# Designing a nanobody against a plant RNA methyltransferase

The target is an RNA methyltransferase from Pentapetalae, a group of flowering plants, and the sequence may cover just one domain. The site is mostly helical, with a loop contributing a methionine and a phenylalanine.

Target: MGFTHRESGTMLGAPKQFLSVTKWIHLNWGDDGLISLFTKIWRLLHPGGVFVLEPQPWESYEKNRRVSETTASNYRSIMFRPESFQEILLDKIGFRMVEDVTSGLSDTRTGFDRPIFAFYK

Starting nanobody: QVQLVESGGGLVQPGGSLRLSCVDSRSISDSLRLNWYRQAPGKERELVAALLIFDIPFYADSVKGRFTISRDNAKNTVYLQMRDLKPEDTAVYYCNLRPNFSPKEGPWGQGTQVTVSS

The two are predicted to dock like this:
Amino acid sequence: MGFTHRESGTMLGAPKQFLSVTKWIHLNWGDDGLISLFTKIWRLLHPGGVFVLEPQPWESYEKNRRVSETTASNYRSIMFRPESFQEILLDKIGFRMVEDVTSGLSDTRTGFDRPIFAFYK
Amino acid sequence: QVQLVESGGGLVQPGGSLRLSCVDSRSISDSLRLNWYRQAPGKERELVAALLIFDIPFYADSVKGRFTISRDNAKNTVYLQMRDLKPEDTAVYYCNLRPNFSPKEGPWGQGTQVTVSS
């Protein structure tokens, strides 16, 4: 079984500062950074391994777009918004399957958590 | 001084095809992100296609399935193959080459006009 990684944390209850690693790489390094991150995760997984992702919404990118001149520039030029991450991971990076695991992994106090996906190598 | 030369534009009927070319005085390499933009009159310049790190392609939704970006490093050339052209594809098309991970867009050439009209 592979090691899991989530944008909102690698385990349930992860600290909030780890919830946005994918977003901050994406804002600081653009789409090349996003692709490099996803490619590296895929390469580090053993066959049958899993990558767990809770994508940050575009609104979260908007709120943080002006942290630096670099993040502002990247925000304006980002092509791969979070809603396209599933397509990228499957069609371009090379994960074979995806499973919506929201009900099994999210904080369920009210049932309105963001989608959480498991991508299988 | 960077010299980007776009070519291959022209007048074409709806449903037609064109292949745009972009030649740069610099060597094209895997360390460069390759982009095609377009700008219609009165509109902002928009990204149409890109070839990102590891040759991962991006296409704007309006052109997916119709346009293909590619490169030939030996010829120092970037291509945009356009098929099934529509009137809304009418614009000046610009290529842009920049270092991977760079947030900066320019510099820009003069572009090549594509007009899709019956």

All structures and outcomes here come from computation, not from experiment. Numbering runs sequentially along each chain, without an antibody scheme.

The starting nanobody uses CDR2 to cover the target's D31, D32, I35, T39, M79, F80 and K92, while CDR3 meets W29, D32, G33 and S73. Each trial mutates the current lead, initially this design, and is compared with it.

## Trial 1

What happens with L to W at position 52 and P to L at position 57, both in CDR2?

The variant ranks far worse, with no reliable pose. In the lead, L52 rests on the target's D31, M79 and F80, and P57 on its K92. Tryptophan may be too bulky, or losing proline may loosen the loop, but the effects cannot be separated.

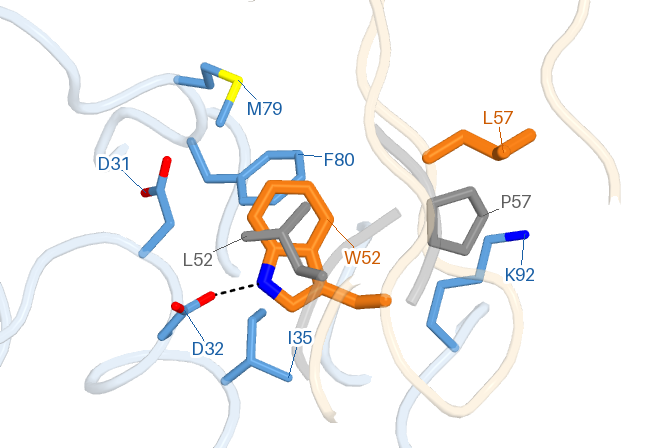
L to W at 52 and P to L at 57 near the target's D31, M79, F80 and K92, with old side chains gray, new ones orange and target residues blue. In every panel, a dashed line is a polar contact in that particular model; a bond that most other predictions lack is treated as absent in the text.

## Trial 2

How do L to F at position 52 and F to E at position 58 fare?

They underperform badly in silico, leaving the binding mode uncertain. Both original CDR2 residues touch the target's M79 and F80. Glutamate brings a charge to this greasy patch, a plausible cost, though the larger ring at 52 could also be responsible.

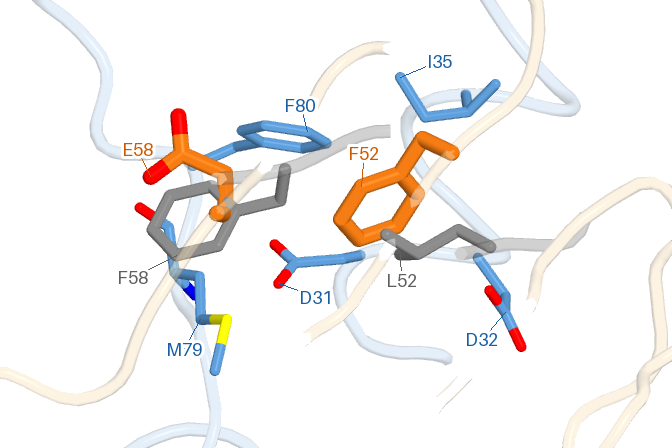
L to F at 52 and F to E at 58 beside the target's D31, M79 and F80.

## Trial 3

What follows from A to S at position 50 in CDR2 and F to Y at position 101 in CDR3?

The pair ranks better and becomes the current lead. Y101 keeps phenylalanine's packing on the target's W29, D32 and G33, and trades a backbone hydrogen bond to D32 for a hydrogen bond to S36. S50 only grazes the target's M79, on which alanine packed.

Elsewhere, the binder's R33 gains a salt bridge to the target's D31 and a hydrogen bond to its S77 backbone, and framework L47 also reaches S77. The binder's L52 leaves M79 and F80, and its P103 loses packing on S73. Tyrosine's hydroxyl is an appealing explanation, but neither mutation is tested alone.

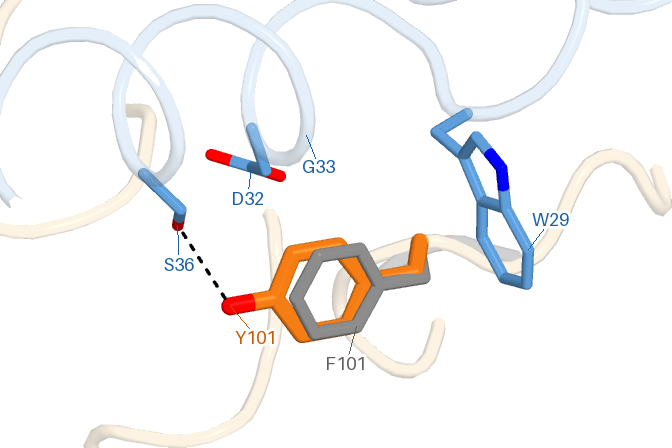
F to Y at 101 with the target's W29, D32, G33 and S36.

## Trial 4

Does S to T at position 102 in CDR3 matter?

It does: the design ranks far worse and has no dependable pose. S102 merely brushes the target's N74, so the contacts do not explain the drop.

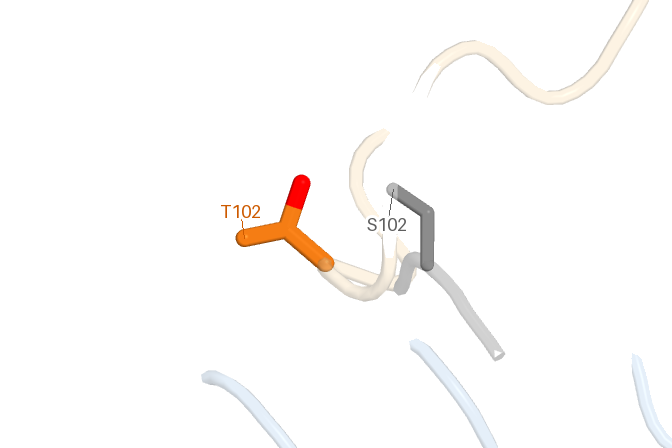
S to T at 102, laid onto the lead's pose, with no target residue close enough to draw.

## Trial 5

What does P to G at position 103 do?

It underperforms heavily in silico, and the docking becomes uncertain. In the lead, P103 packs on the target's T70 and makes a backbone hydrogen bond to its S73. Glycine removes the ring and frees the backbone, probably unsettling this part of CDR3.

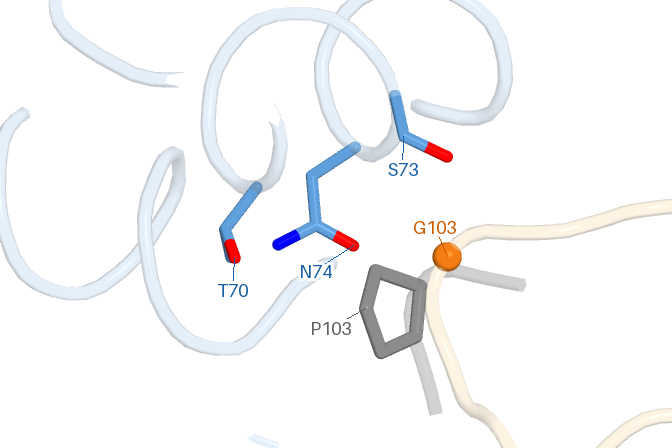
P to G at 103, laid onto the lead's pose, near the target's T70, S73 and N74.

## Trial 6

How does F to T at position 54 in CDR2 compare?

It ranks worse. Phenylalanine spans the target's I35 and T39, whereas threonine reaches only I35. The binder's L52 picks up the target's D32, but I53 loses I35, F58 loses S84 and Y101 loses its bond to S36. A large side chain seems to help seat the binder along this helix.

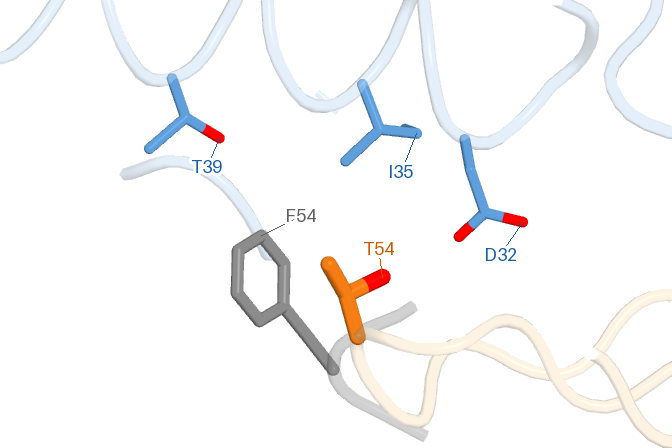
F to T at 54 beside the target's D32, I35 and T39.

## Trial 7

What comes of L to R at position 52 with Y to N at position 101?

The result ranks far worse, without a trustworthy pose. L52 now lies against the target's D31 and I35, where arginine might suit the acid but fit poorly against the isoleucine. Asparagine lacks the ring that Y101 lays on the target's W29, D32 and G33. Either mutation could be at fault.

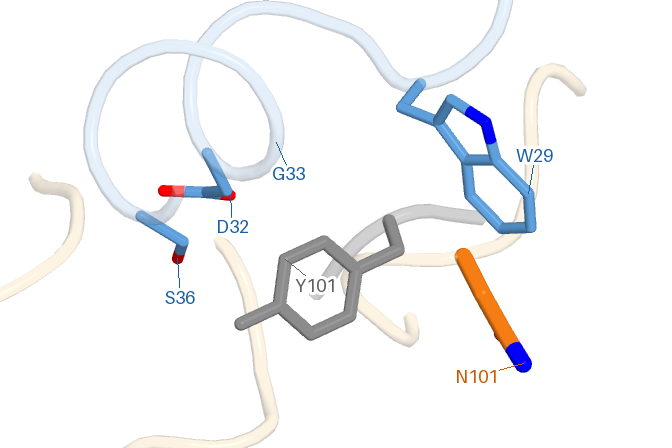
Y to N at 101, laid onto the lead's pose, with the target's W29, D32, G33 and S36.

## Trial 8

And F to Y at position 58 with S to A at position 102?

This pair also underperforms severely in silico, with no clear placement. F58 sits among the target's M79, F80, S84 and I88, a mostly nonpolar patch where a hydroxyl may be costly to bury. Position 102 has already proved sensitive, however, so alanine may contribute.

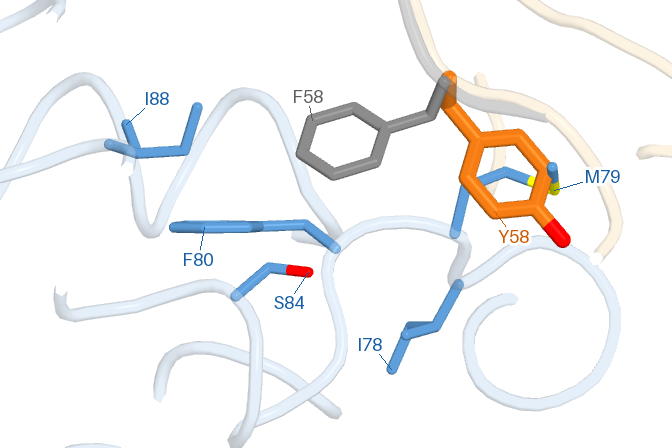
F to Y at 58, laid onto the lead's pose, among the target's I78, M79, F80, S84 and I88.

## Trial 9

What is the effect of Y to E at position 101?

The design ranks far worse, and no convincing pose emerges. Glutamate gives up the aromatic packing on the target's W29 and G33 and would put a negative charge beside its D32. Lost packing and repulsion probably both count.

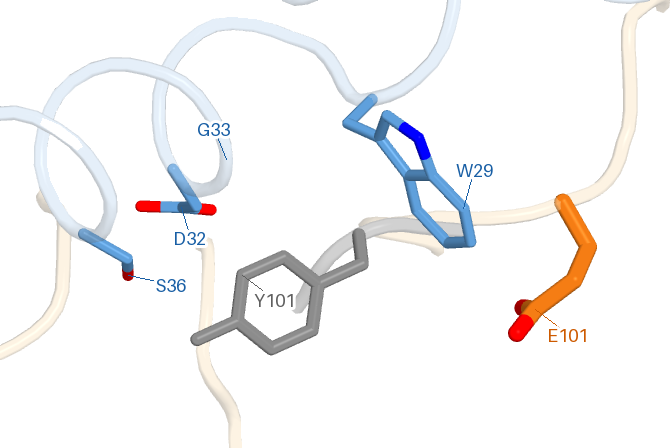
Y to E at 101, laid onto the lead's pose, near the target's W29, D32, G33 and S36.

## Trial 10

Where do L to F at position 52 and I to T at position 56 leave the design?

It ranks far worse, its orientation unresolved. Both CDR2 residues pack on the target's I35, with L52 also touching D31 and I56 touching K92. Phenylalanine may crowd the helix while threonine offers it less nonpolar surface, but their shares are unknown.

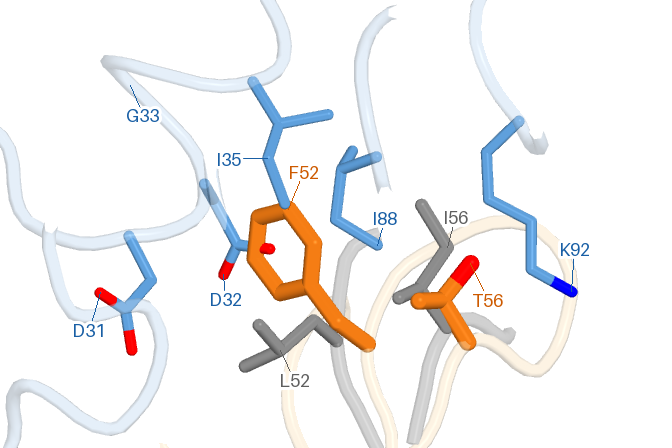
L to F at 52 and I to T at 56, laid onto the lead's pose, near the target's D31, I35, I88 and K92.

## Trial 11

What about F to M at position 58 with S to T at position 102?

This variant outperforms the current lead in silico and replaces it. M58 keeps the packing on the target's M79, F80 and I88 but drops S84, while T102 makes no lasting target contact. Since threonine alone did badly in trial 4, methionine appears to make the difference, at least in this pairing. Its flexible chain may fit the patch more easily than a rigid ring.

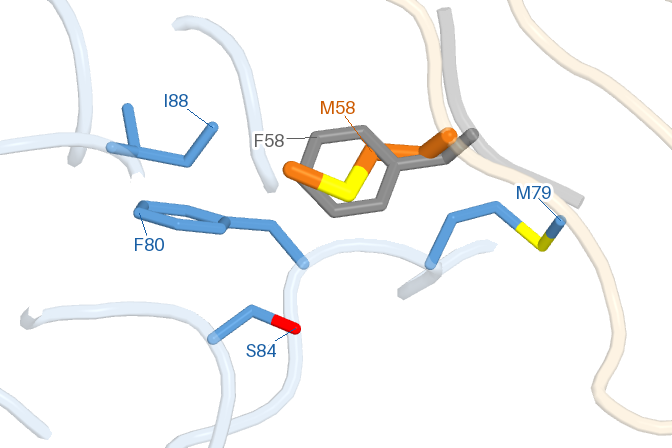
F to M at 58 among the target's M79, F80, S84 and I88.

## Trial 12

How do S to A at position 50 and I to F at position 53 perform?

They rank far worse. Either residue at 50 only skims the target's M79. F53 retains isoleucine's backbone hydrogen bond and packing with the target's D32 but loses I35. In CDR3, N100 loses its hydrogen bond and packing with D32, and Y101 its packing there. The ring may disturb the arrangement around D32, although position 50 cannot be excluded.

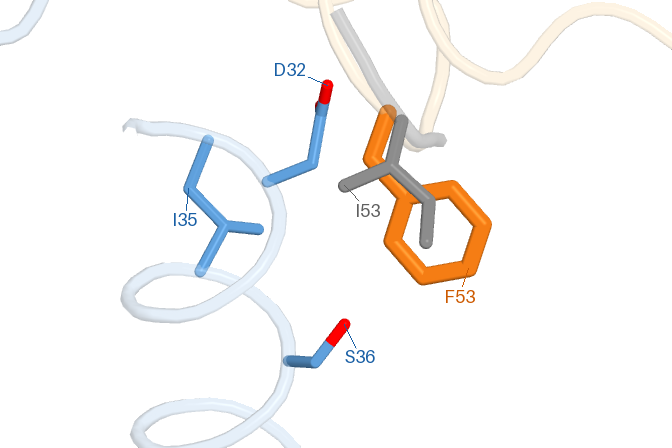
I to F at 53 beside the target's D32, I35 and S36.

## Trial 13

What changes with N to S at position 100 in CDR3?

The design ranks about the same, and the current lead stays. Serine, like asparagine, packs on the target's D32 and hydrogen-bonds to it, so the smaller polar residue apparently does the same job.

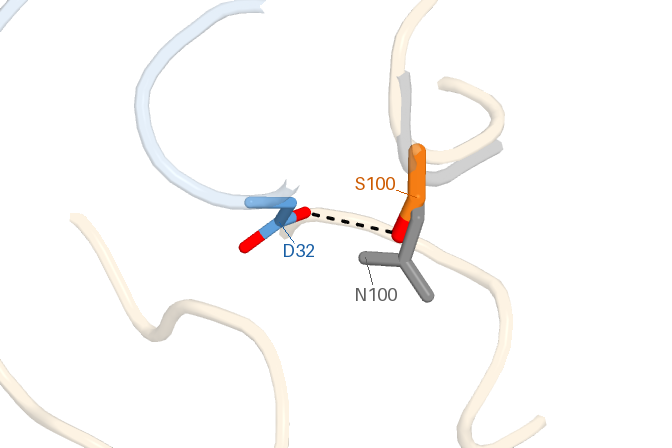
N to S at 100 next to the target's D32.

## Trial 14

What results from L to I at position 52 and Y to I at position 101?

The variant underperforms sharply in silico, with no settled pose. Isoleucine branches closer to the backbone than leucine, which may spoil the fit against the target's D31 and I35. At 101 it supplies neither a flat ring against the target's D32 and G33 nor a hydroxyl for S36. Neither effect is isolated.

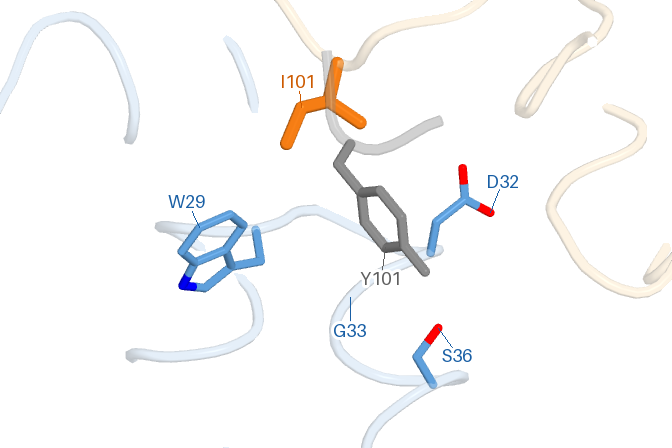
Y to I at 101, laid onto the lead's pose, with the target's W29, D32, G33 and S36.

## Trial 15

What does L to F at position 52 do by itself?

It ranks far worse and yields no reliable pose. The space against the target's D31 and I35 seems to suit leucine better than an aromatic ring. This mutation might have been enough to sink trials 2 and 10, though they began from earlier leads.

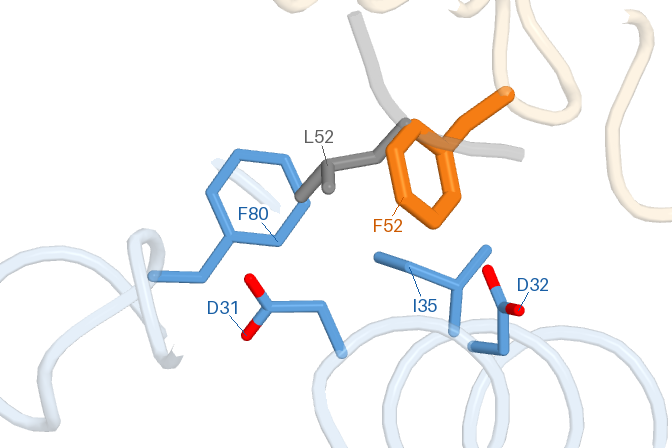
L to F at 52 near the target's D31, D32, I35 and F80.

## Trial 16

How do L to T at position 52 and R to N at position 98 fare?

Together they rank far worse, and the placement is again uncertain. Threonine offers less nonpolar bulk to the target's D31 and I35, and asparagine may be too short to keep the hydrogen bond from R98, in CDR3, to the target's S77. Either loss could explain the result.

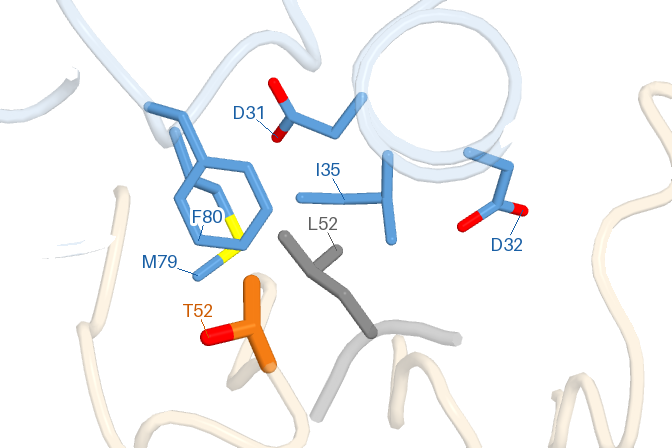
L to T at 52 near the target's D31, D32, I35, M79 and F80.

## Trial 17

What happens with N to R at position 100?

It outperforms the current lead in silico and is carried forward. Arginine still packs on the target's D32 and turns asparagine's hydrogen bond into a salt bridge. Since neutral serine made little difference, the positive charge is the likely advantage.

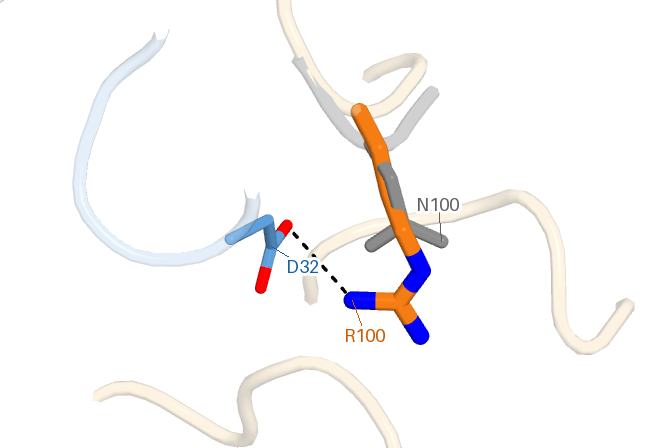
N to R at 100 next to the target's D32.

## What this target wants

The best design comes from trial 17. It carries S50, M58, R100, Y101 and T102, ranks far better than the start, and has a confidently predicted interface.

Final nanobody: QVQLVESGGGLVQPGGSLRLSCVDSRSISDSLRLNWYRQAPGKERELVASLLIFDIPMYADSVKGRFTISRDNAKNTVYLQMRDLKPEDTAVYYCNLRPRYTPKEGPWGQGTQVTVSS

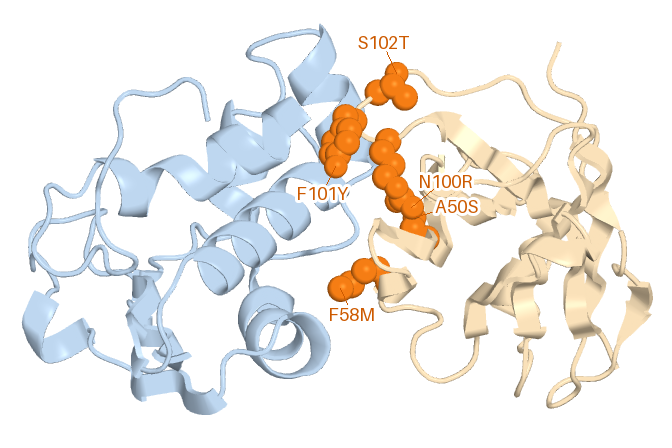
The final complex, with the target pale blue, the binder pale orange and side chains that differ from the start as orange spheres.

The predictions favor positive charge facing the target's acidic pair, with the binder's R100 on D32 and R33 on D31. Position 101 suits an aromatic residue over the target's W29, D32 and G33, with tyrosine also bonding to S36. Proline at 103 is worth keeping against the target's T70 and S73. The binder's R98 bonds to S77 and its E105 pairs with R76, though neither is tested alone.

In CDR2, the predictions favor nonpolar side chains around the target's I35: L52, I53, a large F54 and I56. Methionine at 58, alongside T102, suits the target's M79, F80 and I88 patch.

They argue against replacing L52, since every variant that does so fares badly, and against glutamate at 101, glycine at 103 or threonine at 54. A ring at 53 and polar groups at 58 also look unfavorable, though they appear only in paired mutations. Position 102 calls for care, because its effect depends on the accompanying residues even though it hardly meets the target.